# Fitting a nanobody to a small Desulfovibrionales protein

The surface this nanobody covers is made almost entirely of loops, with a small contribution from one strand, and it mixes oily side chains with charged ones. It belongs to DesfrDRAFT_3644, a UPF0434 protein from Desulfovibrionales.

Target sequence: MTINPDLLTILACPKCKGELTVLGEGEGLACKPCGVVYPVRDDIPIMLVEEAVPQAEWDAGKRSVKD

Starting nanobody: QVQLQESGGGLVAAGGSLRLSCAASGNTSSIDIEGWYRQAPGKERELVASIINYRMRFYADSVKGRFTISRDNAKNTVYLAMASLKPEDTAVYYCAAVVLPKGLTIGPGVDYEAYWGQGTQVTVSS

Modelled complex:
Amino acid sequence: MTINPDLLTILACPKCKGELTVLGEGEGLACKPCGVVYPVRDDIPIMLVEEAVPQAEWDAGKRSVKD
Amino acid sequence: QVQLQESGGGLVAAGGSLRLSCAASGNTSSIDIEGWYRQAPGKERELVASIINYRMRFYADSVKGRFTISRDNAKNTVYLAMASLKPEDTAVYYCAAVVLPKGLTIGPGVDYEAYWGQGTQVTVSS
Repeated sequence: MTINPDLLTILACPKCKGELTVLGEGEGLACKPCGVVYPVRDDIPIMLVEEAVPQAEWDAGKRSVKD
Repeated sequence: QVQLQESGGGLVAAGGSLRLSCAASGNTSSIDIEGWYRQAPGKERELVASIINYRMRFYADSVKGRFTISRDNAKNTVYLAMASLKPEDTAVYYCAAVVLPKGLTIGPGVDYEAYWGQGTQVTVSS
């Protein structure tokens, strides 16, 4: 019955290890300290620093660093 | 307030497949995250796979490409399809349901309530 409160710690920003906020209906995971959004592709979050979209570009509609 | 019932564990040969089920009952509409964790003897419990907000799926690197997590929303049941099983996958597998009372924020230090099943043994022989 004991519940471990830290079971969510491995679901964290891959760069800063901080909190992520789920955007929209699960379109992306935002990290406020890093100023980026990790896109979700085919329901799989792309948890790679090099794939993160800057928040300003995400707000403008960008969903991938490619093109 | 949420009860979880696991099934589907057992003994399987290396290279084989197995599908675990986790049926949720009680206040299931409050659940925000569902997942599977595993613990081998003498090891720390580790995340295997999770579904966040009925949609996003995370997988541990050790199981990517071999395991698939899915959900039947009508049955409030989460599945873990395990393929290409290895002896290293031997563990007790636990289903977990997580309620996030302050919204969909994940990571260290986030307030949450978690509910656990009793565990189901998976043994992979060579």

Every structure and binding outcome here was computed, and nothing was measured. Each variant was built on the best design so far, the baseline, and compared with it. Swaps are always in the nanobody, which is numbered sequentially along its chain rather than by an antibody scheme.

## Y to K at position 54, V to I at position 98

The starting design could not be placed reliably on the target, so Y54 in CDR2 and V98 in CDR3 had no known contacts. Carrying these swaps, the nanobody was predicted to be a stronger binder, and it became the baseline. I98 rested against the target's L7, while K54 found no lasting partner. The larger isoleucine may have helped seat the nanobody, though neither swap was tested alone.

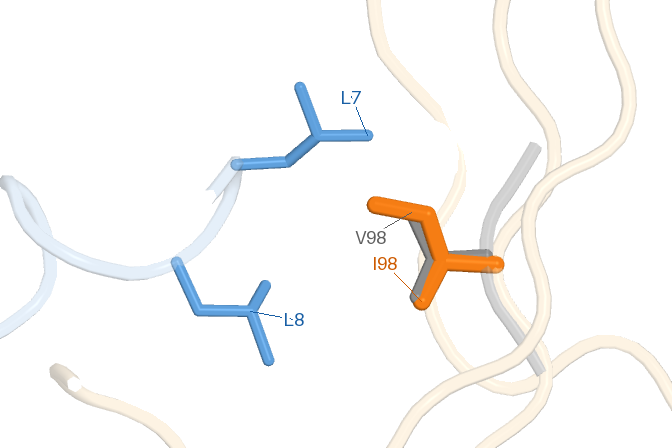
V to I at position 98 near target L7 and L8, with the old side chain gray, the new one orange and target residues blue. Each close-up shows one of several predicted models, with close polar atoms joined by dashes; the text follows the consensus of the predictions, so the two can differ.

## R to K at position 57, P to V at 108, Y to F at 112

R57 in CDR2 hydrogen-bonded backbone to backbone with target D43 and touched I44. In CDR3, P108 lay against target T9, A12 and K17, while Y112 touched L7 and L8 and bonded to L7's backbone. The variant's predicted affinity came out behind, and its placement became uncertain. Losing the proline's rigidity or the tyrosine's hydroxyl could have contributed.

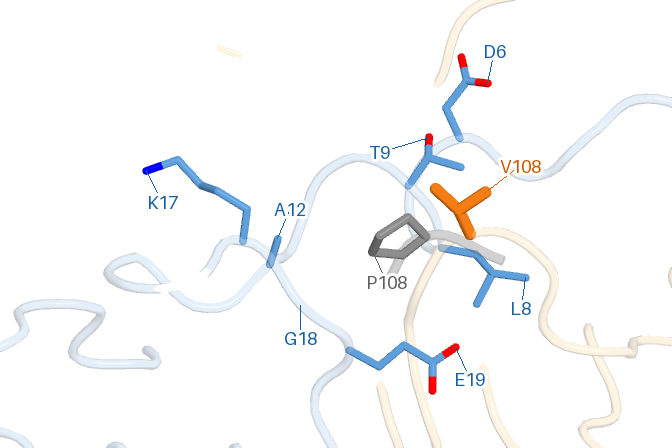
P to V at position 108, with target T9, A12 and K17.

## F to Y at position 58, L to Y at 104, G to S at 107

F58 touched target I10 and L11. L104 leaned on target V22 and paired with its backbone, and G107 bonded to L11's backbone. For predicted binding, these swaps were highly detrimental, leaving no dependable pose. Each added bulk and a hydroxyl, perhaps too much for these close, oily contacts.

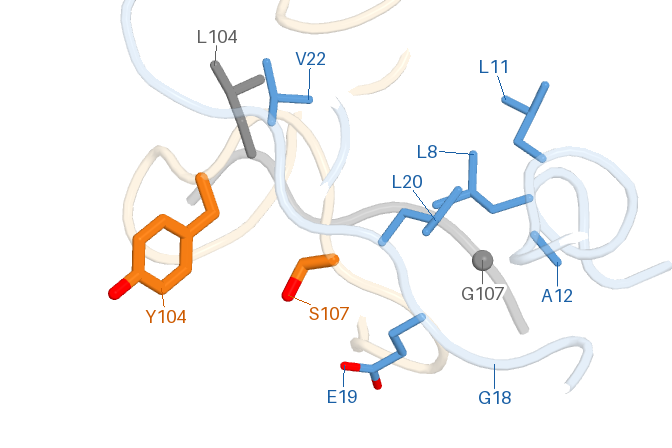
L to Y at position 104 and G to S at 107, overlaid on the earlier pose near target L11 and V22.

## R to L at position 57, T to R at 105, I to Q at 106

R57 met target D43 and I44, and T105 touched E19. I106 nestled against target L11 and L20, pairing with L20's backbone. Once these swaps were introduced, the nanobody became a much weaker binder in the model, with no settled position. A polar glutamine between leucines is one plausible cause.

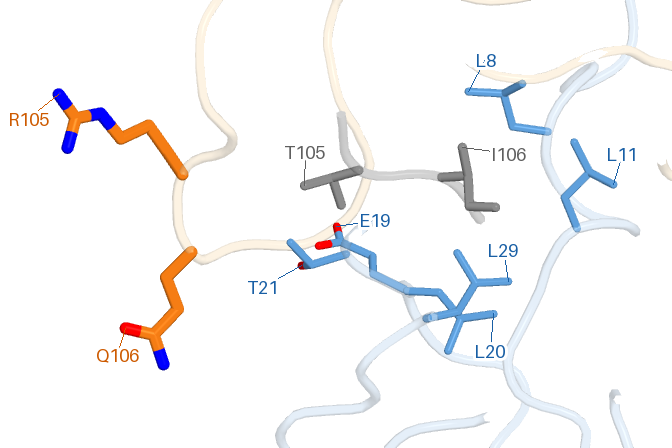
I to Q at position 106 and T to R at 105, overlaid on the earlier pose near target L11, E19 and L20.

## L to R at position 104, P to L at 108

L104 held target V22, and P108 sat against T9, A12 and K17. With both replaced, binding was expected to be poorer, and the pose was again uncertain. Arginine brought charge to a hydrophobic contact, and leucine may have loosened the loop.

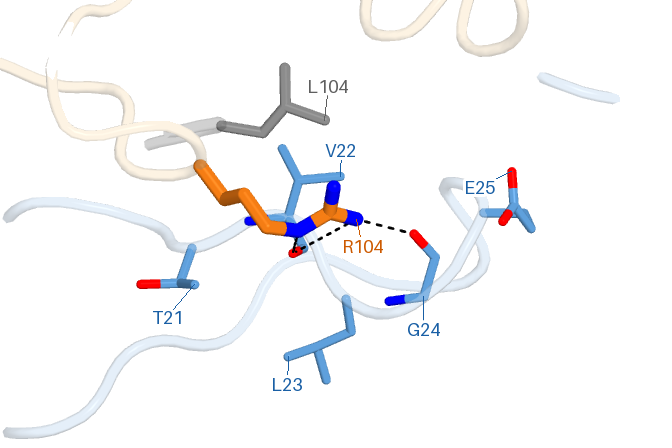
L to R at position 104, with target T21, V22 and L23.

## S to V at position 50, R to K at 55, T to K at 105

S50 in CDR2 grazed target L11. R55 formed a salt bridge with target D43 and bonded to E25's backbone, and T105 touched E19. With these swaps, the modelled nanobody held the target far more firmly, and all were carried forward.

K105 formed a salt bridge with target E19, K55 simply touched D43, and V50 had no consistent contact. Elsewhere, I33 in CDR1 reached target L8, and I106 reached L29. Charge pairing and closer packing may both have helped, but no single swap can take the credit.

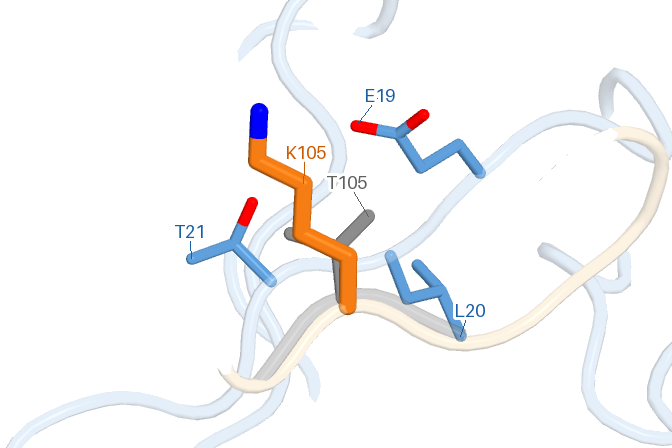
T to K at position 105, with target E19, L20 and T21.

## M to L at position 56, V to Y at 110, A to V at 114

M56 lay among target G26, L29, V40 and P45. In CDR3, V110 touched target L8 and E19, and A114 skimmed L7. Carrying these swaps, the nanobody was a weaker binder by prediction. L56 traded target L29 and P45 for D43, V114 pressed on L7, and Y110 bonded to E19 but left L8. G107 also lost a backbone bond to target L8, suggesting that CDR3 had been nudged out of place.

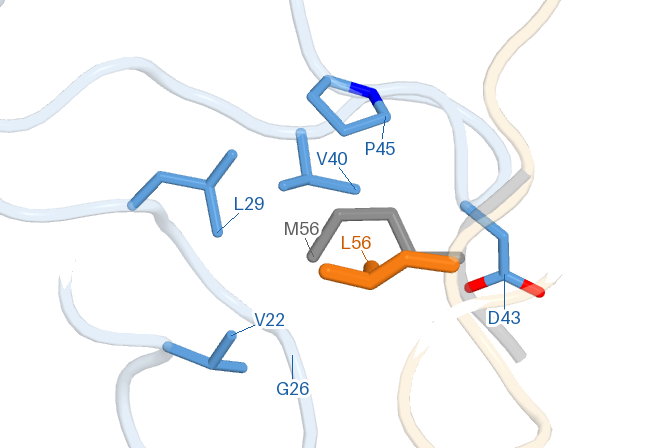
M to L at position 56, with target G26, L29, V40 and P45.

## R to I at position 57, I to M at 106, A to I at 114

R57 bonded to the backbones of target D42 and D43, I106 touched L11, L20 and L29, and A114 skimmed L7. The computed affinity came out far behind. I57 lost the bond to target D42 but touched I44, M106 lost its packing against L20, and I114 added little. Removing a positive charge beside aspartates may have compounded a looser hydrophobic fit.

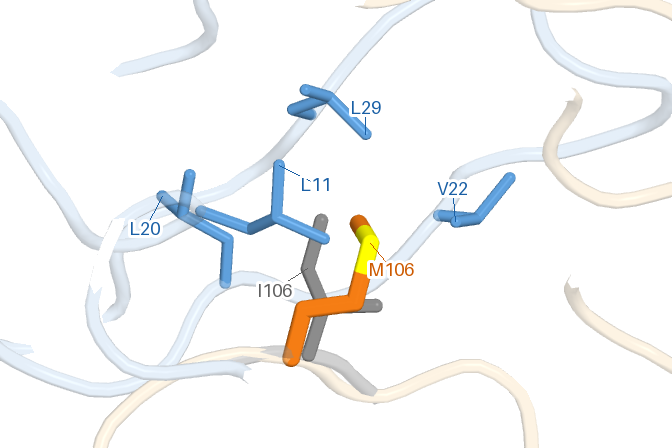
I to M at position 106, with target L11, L20, V22 and L29.

## K to R at position 55, V to H at 110

K55 touched target D43, and V110 touched L8 and E19. For predicted binding, the pair was strongly detrimental. R55 gained a salt bridge to target D43 and a bond to E25's backbone, while H110 bonded to E19 and left L8. As in the variant with Y110, G107 lost its bond to target L8 and P108 lost K17, hinting that a ring at 110 crowds the loop.

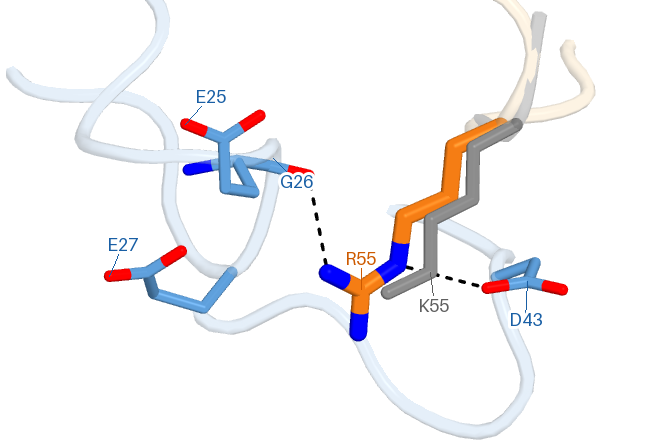
K to R at position 55, with target E25, G26 and D43.

## I to K at position 52, L to I at 104

I52 in CDR2 brushed target L11 and V22, and L104 held V22. Once these swaps were made, the nanobody became a far weaker binder in the model and could not be placed reliably. Lysine may have put a charge in an oily spot, or isoleucine's branching may have disturbed the backbone pairing.

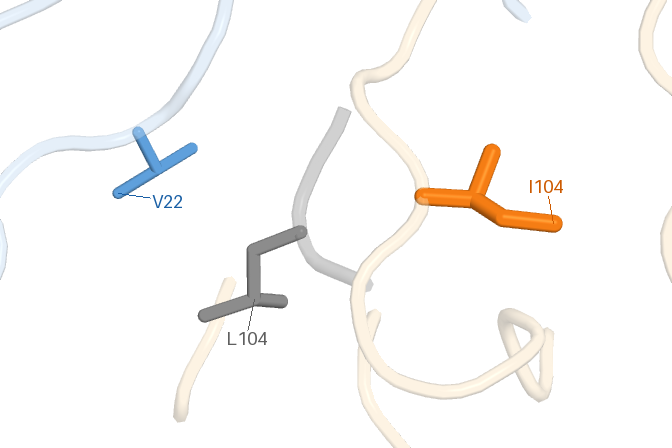
L to I at position 104, overlaid on the earlier pose beside target V22.

## I to W at position 52, R to I at 57

I52 sat lightly by target L11 and V22, and R57 bonded to D42 and D43. With both swapped, binding was expected to be much poorer, and no convincing pose emerged. An earlier variant with I57 had kept its pose, so tryptophan's bulk is a reasonable suspect for that loss.

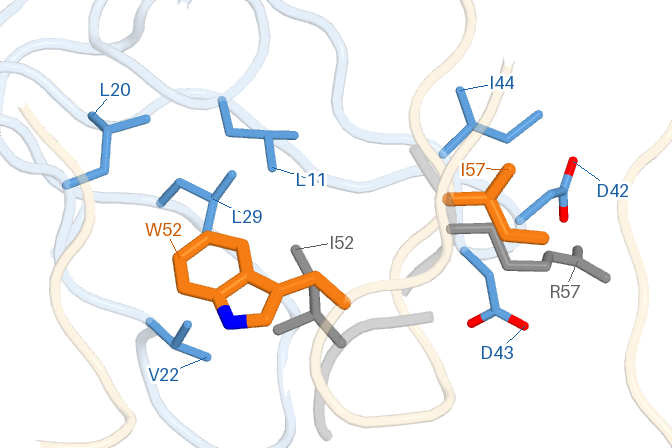
R to I at position 57 and I to W at 52, with target L11, V22, D42 and D43.

## R to P at position 57, I to V at 98

R57 bonded to the backbones of target D42 and D43, and I98 brushed L7 and L8. With these swaps, the modelled nanobody held the target far less firmly. P57 only grazed target D43 and P45, and V98 only L8. Proline has neither a backbone NH nor a charged side chain to donate hydrogen bonds, which probably explains the lost links.

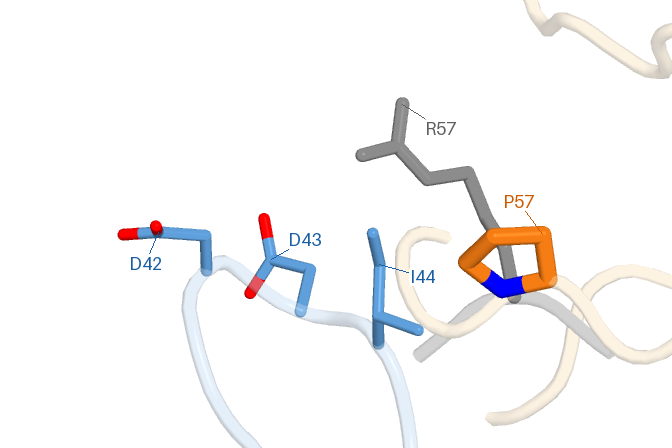
R to P at position 57, with target D42, D43 and I44.

## L to M at position 104, Y to D at 112

L104 held target V22, while Y112 covered L7 and L8 and bonded to L7's backbone. Carrying these swaps, the nanobody was predicted to bind more weakly. M104 preserved the contacts with target V22, but D112 abandoned both leucines for a backbone bond to N4. A small, charged side chain was probably a poor substitute for the ring.

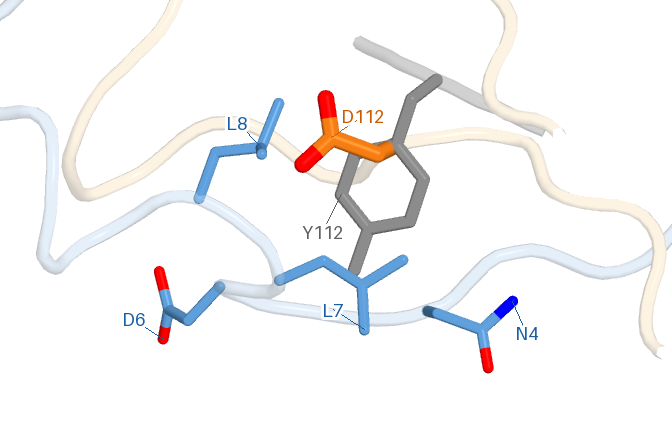
Y to D at position 112, with target N4, L7 and L8.

## F to T at position 58, I to L at 98, L to E at 100

F58 touched target I10 and L11, I98 brushed L7 and L8, and L100 in CDR3 brushed L8. The predicted affinity came out behind, and the pose shifted. T58 retained its partners, L98 moved to target I3, and E100 had no stable contact. Framework L47 also lost target L11, so the rearrangement may have mattered more than any one side chain.

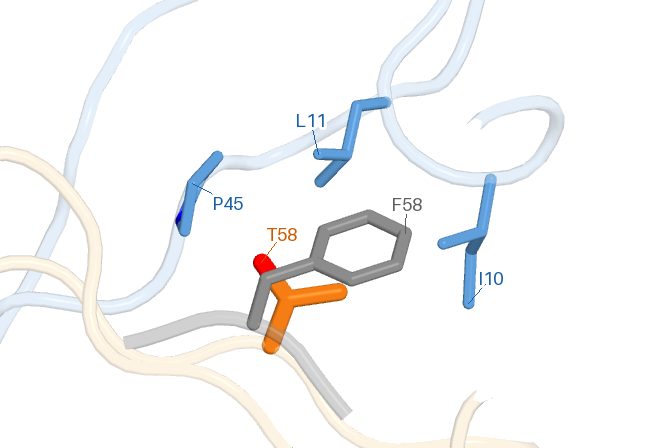
F to T at position 58, with target I10, L11 and P45.

## I to V at position 33, K to T at 105, I to L at 106

I33 touched target L8, K105 formed a salt bridge with E19, and I106 met L11, L20 and L29. For predicted binding, these swaps were about neutral, and the baseline stayed. V33 lost its contact and T105 lost the bridge, while L106 touched target L11 and V22 and kept its backbone bond to L20. Either the bridge was dispensable or new packing, including I98 against target L7, made up for it.

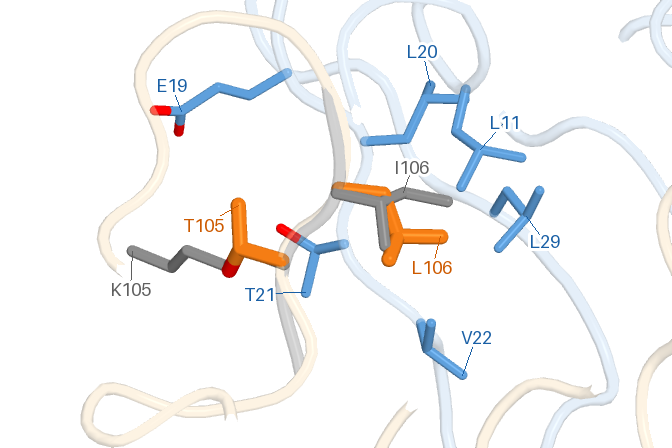
I to L at position 106 and K to T at 105, with target L11, E19, L20 and V22.

## N to R at position 53, K to R at 55, I to V at 98

N53 in CDR2 had no regular partner, K55 touched target D43, and I98 brushed L7 and L8. Once these swaps were introduced, modelled binding became weaker. R53 bonded to target G24's backbone, R55 formed a salt bridge with D43, and V98 grazed only L8. The new bonds may not have offset losses elsewhere, including L47 against target L11 and R57's bond to D42.

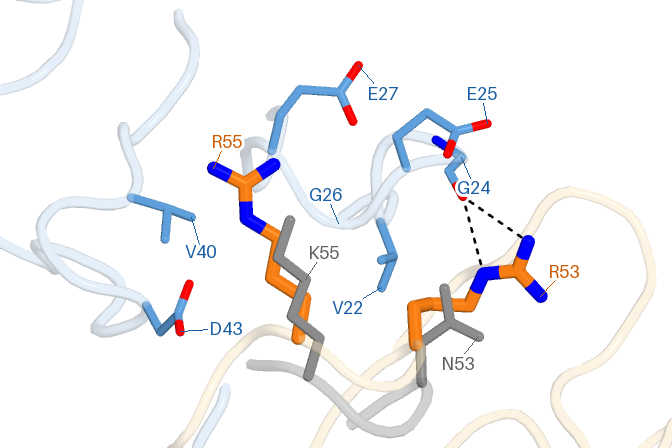
K to R at position 55 and N to R at 53, with target G24, E27 and D43.

## I to V at position 52, K to R at 105

I52 brushed target L11 and V22, and K105 paired with E19. With these swaps, binding was expected to be comparable, so the baseline stayed. V52 still grazed target V22, and R105 kept the salt bridge. Both swaps preserved the original chemistry, which probably explains the tie.

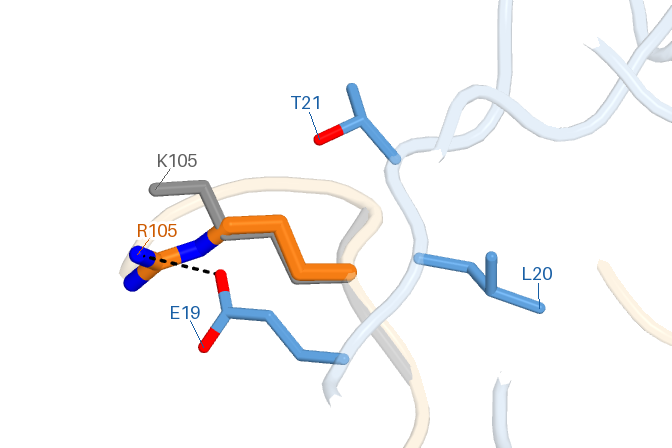
K to R at position 105, with target E19, L20 and T21.

## M to N at position 56, F to I at 58

M56 lay among target G26, L29, V40 and P45, and F58 touched I10 and L11. With these swaps, the modelled nanobody held the target more firmly and became the new baseline. N56 hydrogen-bonded to target G26's backbone and still touched P45, while I58 touched L11 and P45. K55 settled against target E25 and G26. The smaller side chains may have let CDR2 fit more closely, although R57 lost its bond to target D42.

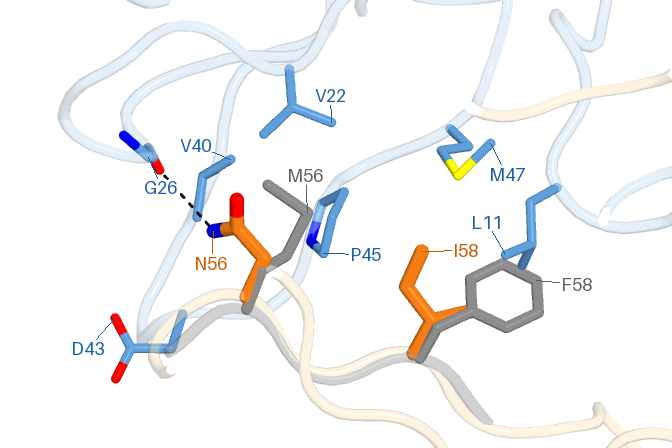
M to N at position 56 and F to I at 58, with target L11, G26 and P45.

## K to R at position 55, N to M at 56, I to F at 58

K55 touched target E25 and G26 and formed a salt bridge with D43. N56 bonded to target G26, and I58 touched L11 and P45. Carrying these swaps, the nanobody was predicted to be a weaker binder. R55 kept the bridge, M56 spread across target V22, L29 and V40, and F58 returned to I10 and L11. The bond to target G26 vanished, as did G109's bond to D6, suggesting that broader packing could not replace them.

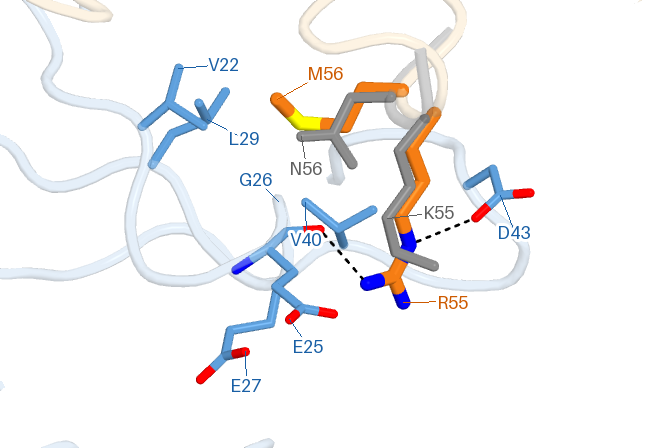
N to M at position 56 and K to R at 55, with target G26, L29, V40 and D43.

## What this target wants from a binder

The best design overall carried V50, K54, K55, N56, I58, I98 and K105. It had a confidently modelled interface and was predicted to bind far better than the start.

Final nanobody: QVQLQESGGGLVAAGGSLRLSCAASGNTSSIDIEGWYRQAPGKERELVAVIINKKNRIYADSVKGRFTISRDNAKNTVYLAMASLKPEDTAVYYCAAIVLPKGLKIGPGVDYEAYWGQGTQVTVSS

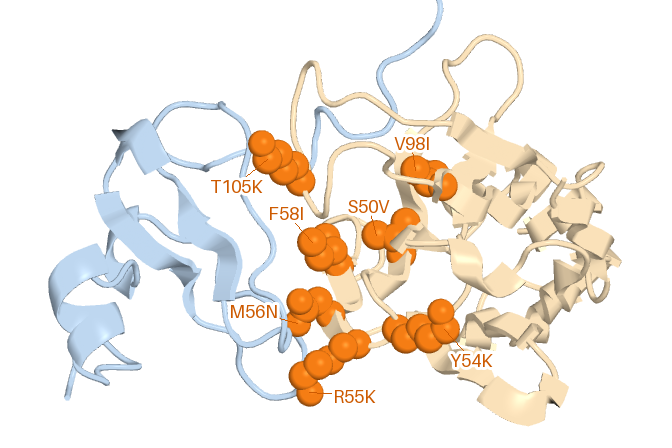
The final complex, with the target pale blue, the nanobody pale orange and side chains that differ from the start as orange spheres.

The predictions favored hydrophobic cover for the target's leucines. Y37, I98, Y112 and W116 surrounded target L7, with the tyrosines also bonding to its backbone. V110 and Y112 covered target L8, while L47, I58 and I106 covered L11.

In CDR3, they favored leucine at 104, isoleucine or leucine at 106, glycine at 107 and proline at 108. L104, I106, G107 and G109 made backbone-level bonds to target V22, L20, L8 and D6, respectively. Position 105 was more forgiving: lysine or arginine paired with target E19, but a variant with threonine also held even.

In CDR2, the predictions favored K55 and R57 beside target D43, asparagine at 56 bonding to G26 together with isoleucine at 58, and a modest hydrophobic residue at 52.

Because swaps came in groups, the cautions are inferences. The predictions argued against replacing R57, L104, P108 or Y112, returning to arginine at 55, putting charge or bulk at 52, and putting a ring at 110. New polar contacts often failed to compensate when existing packing and backbone bonds were lost.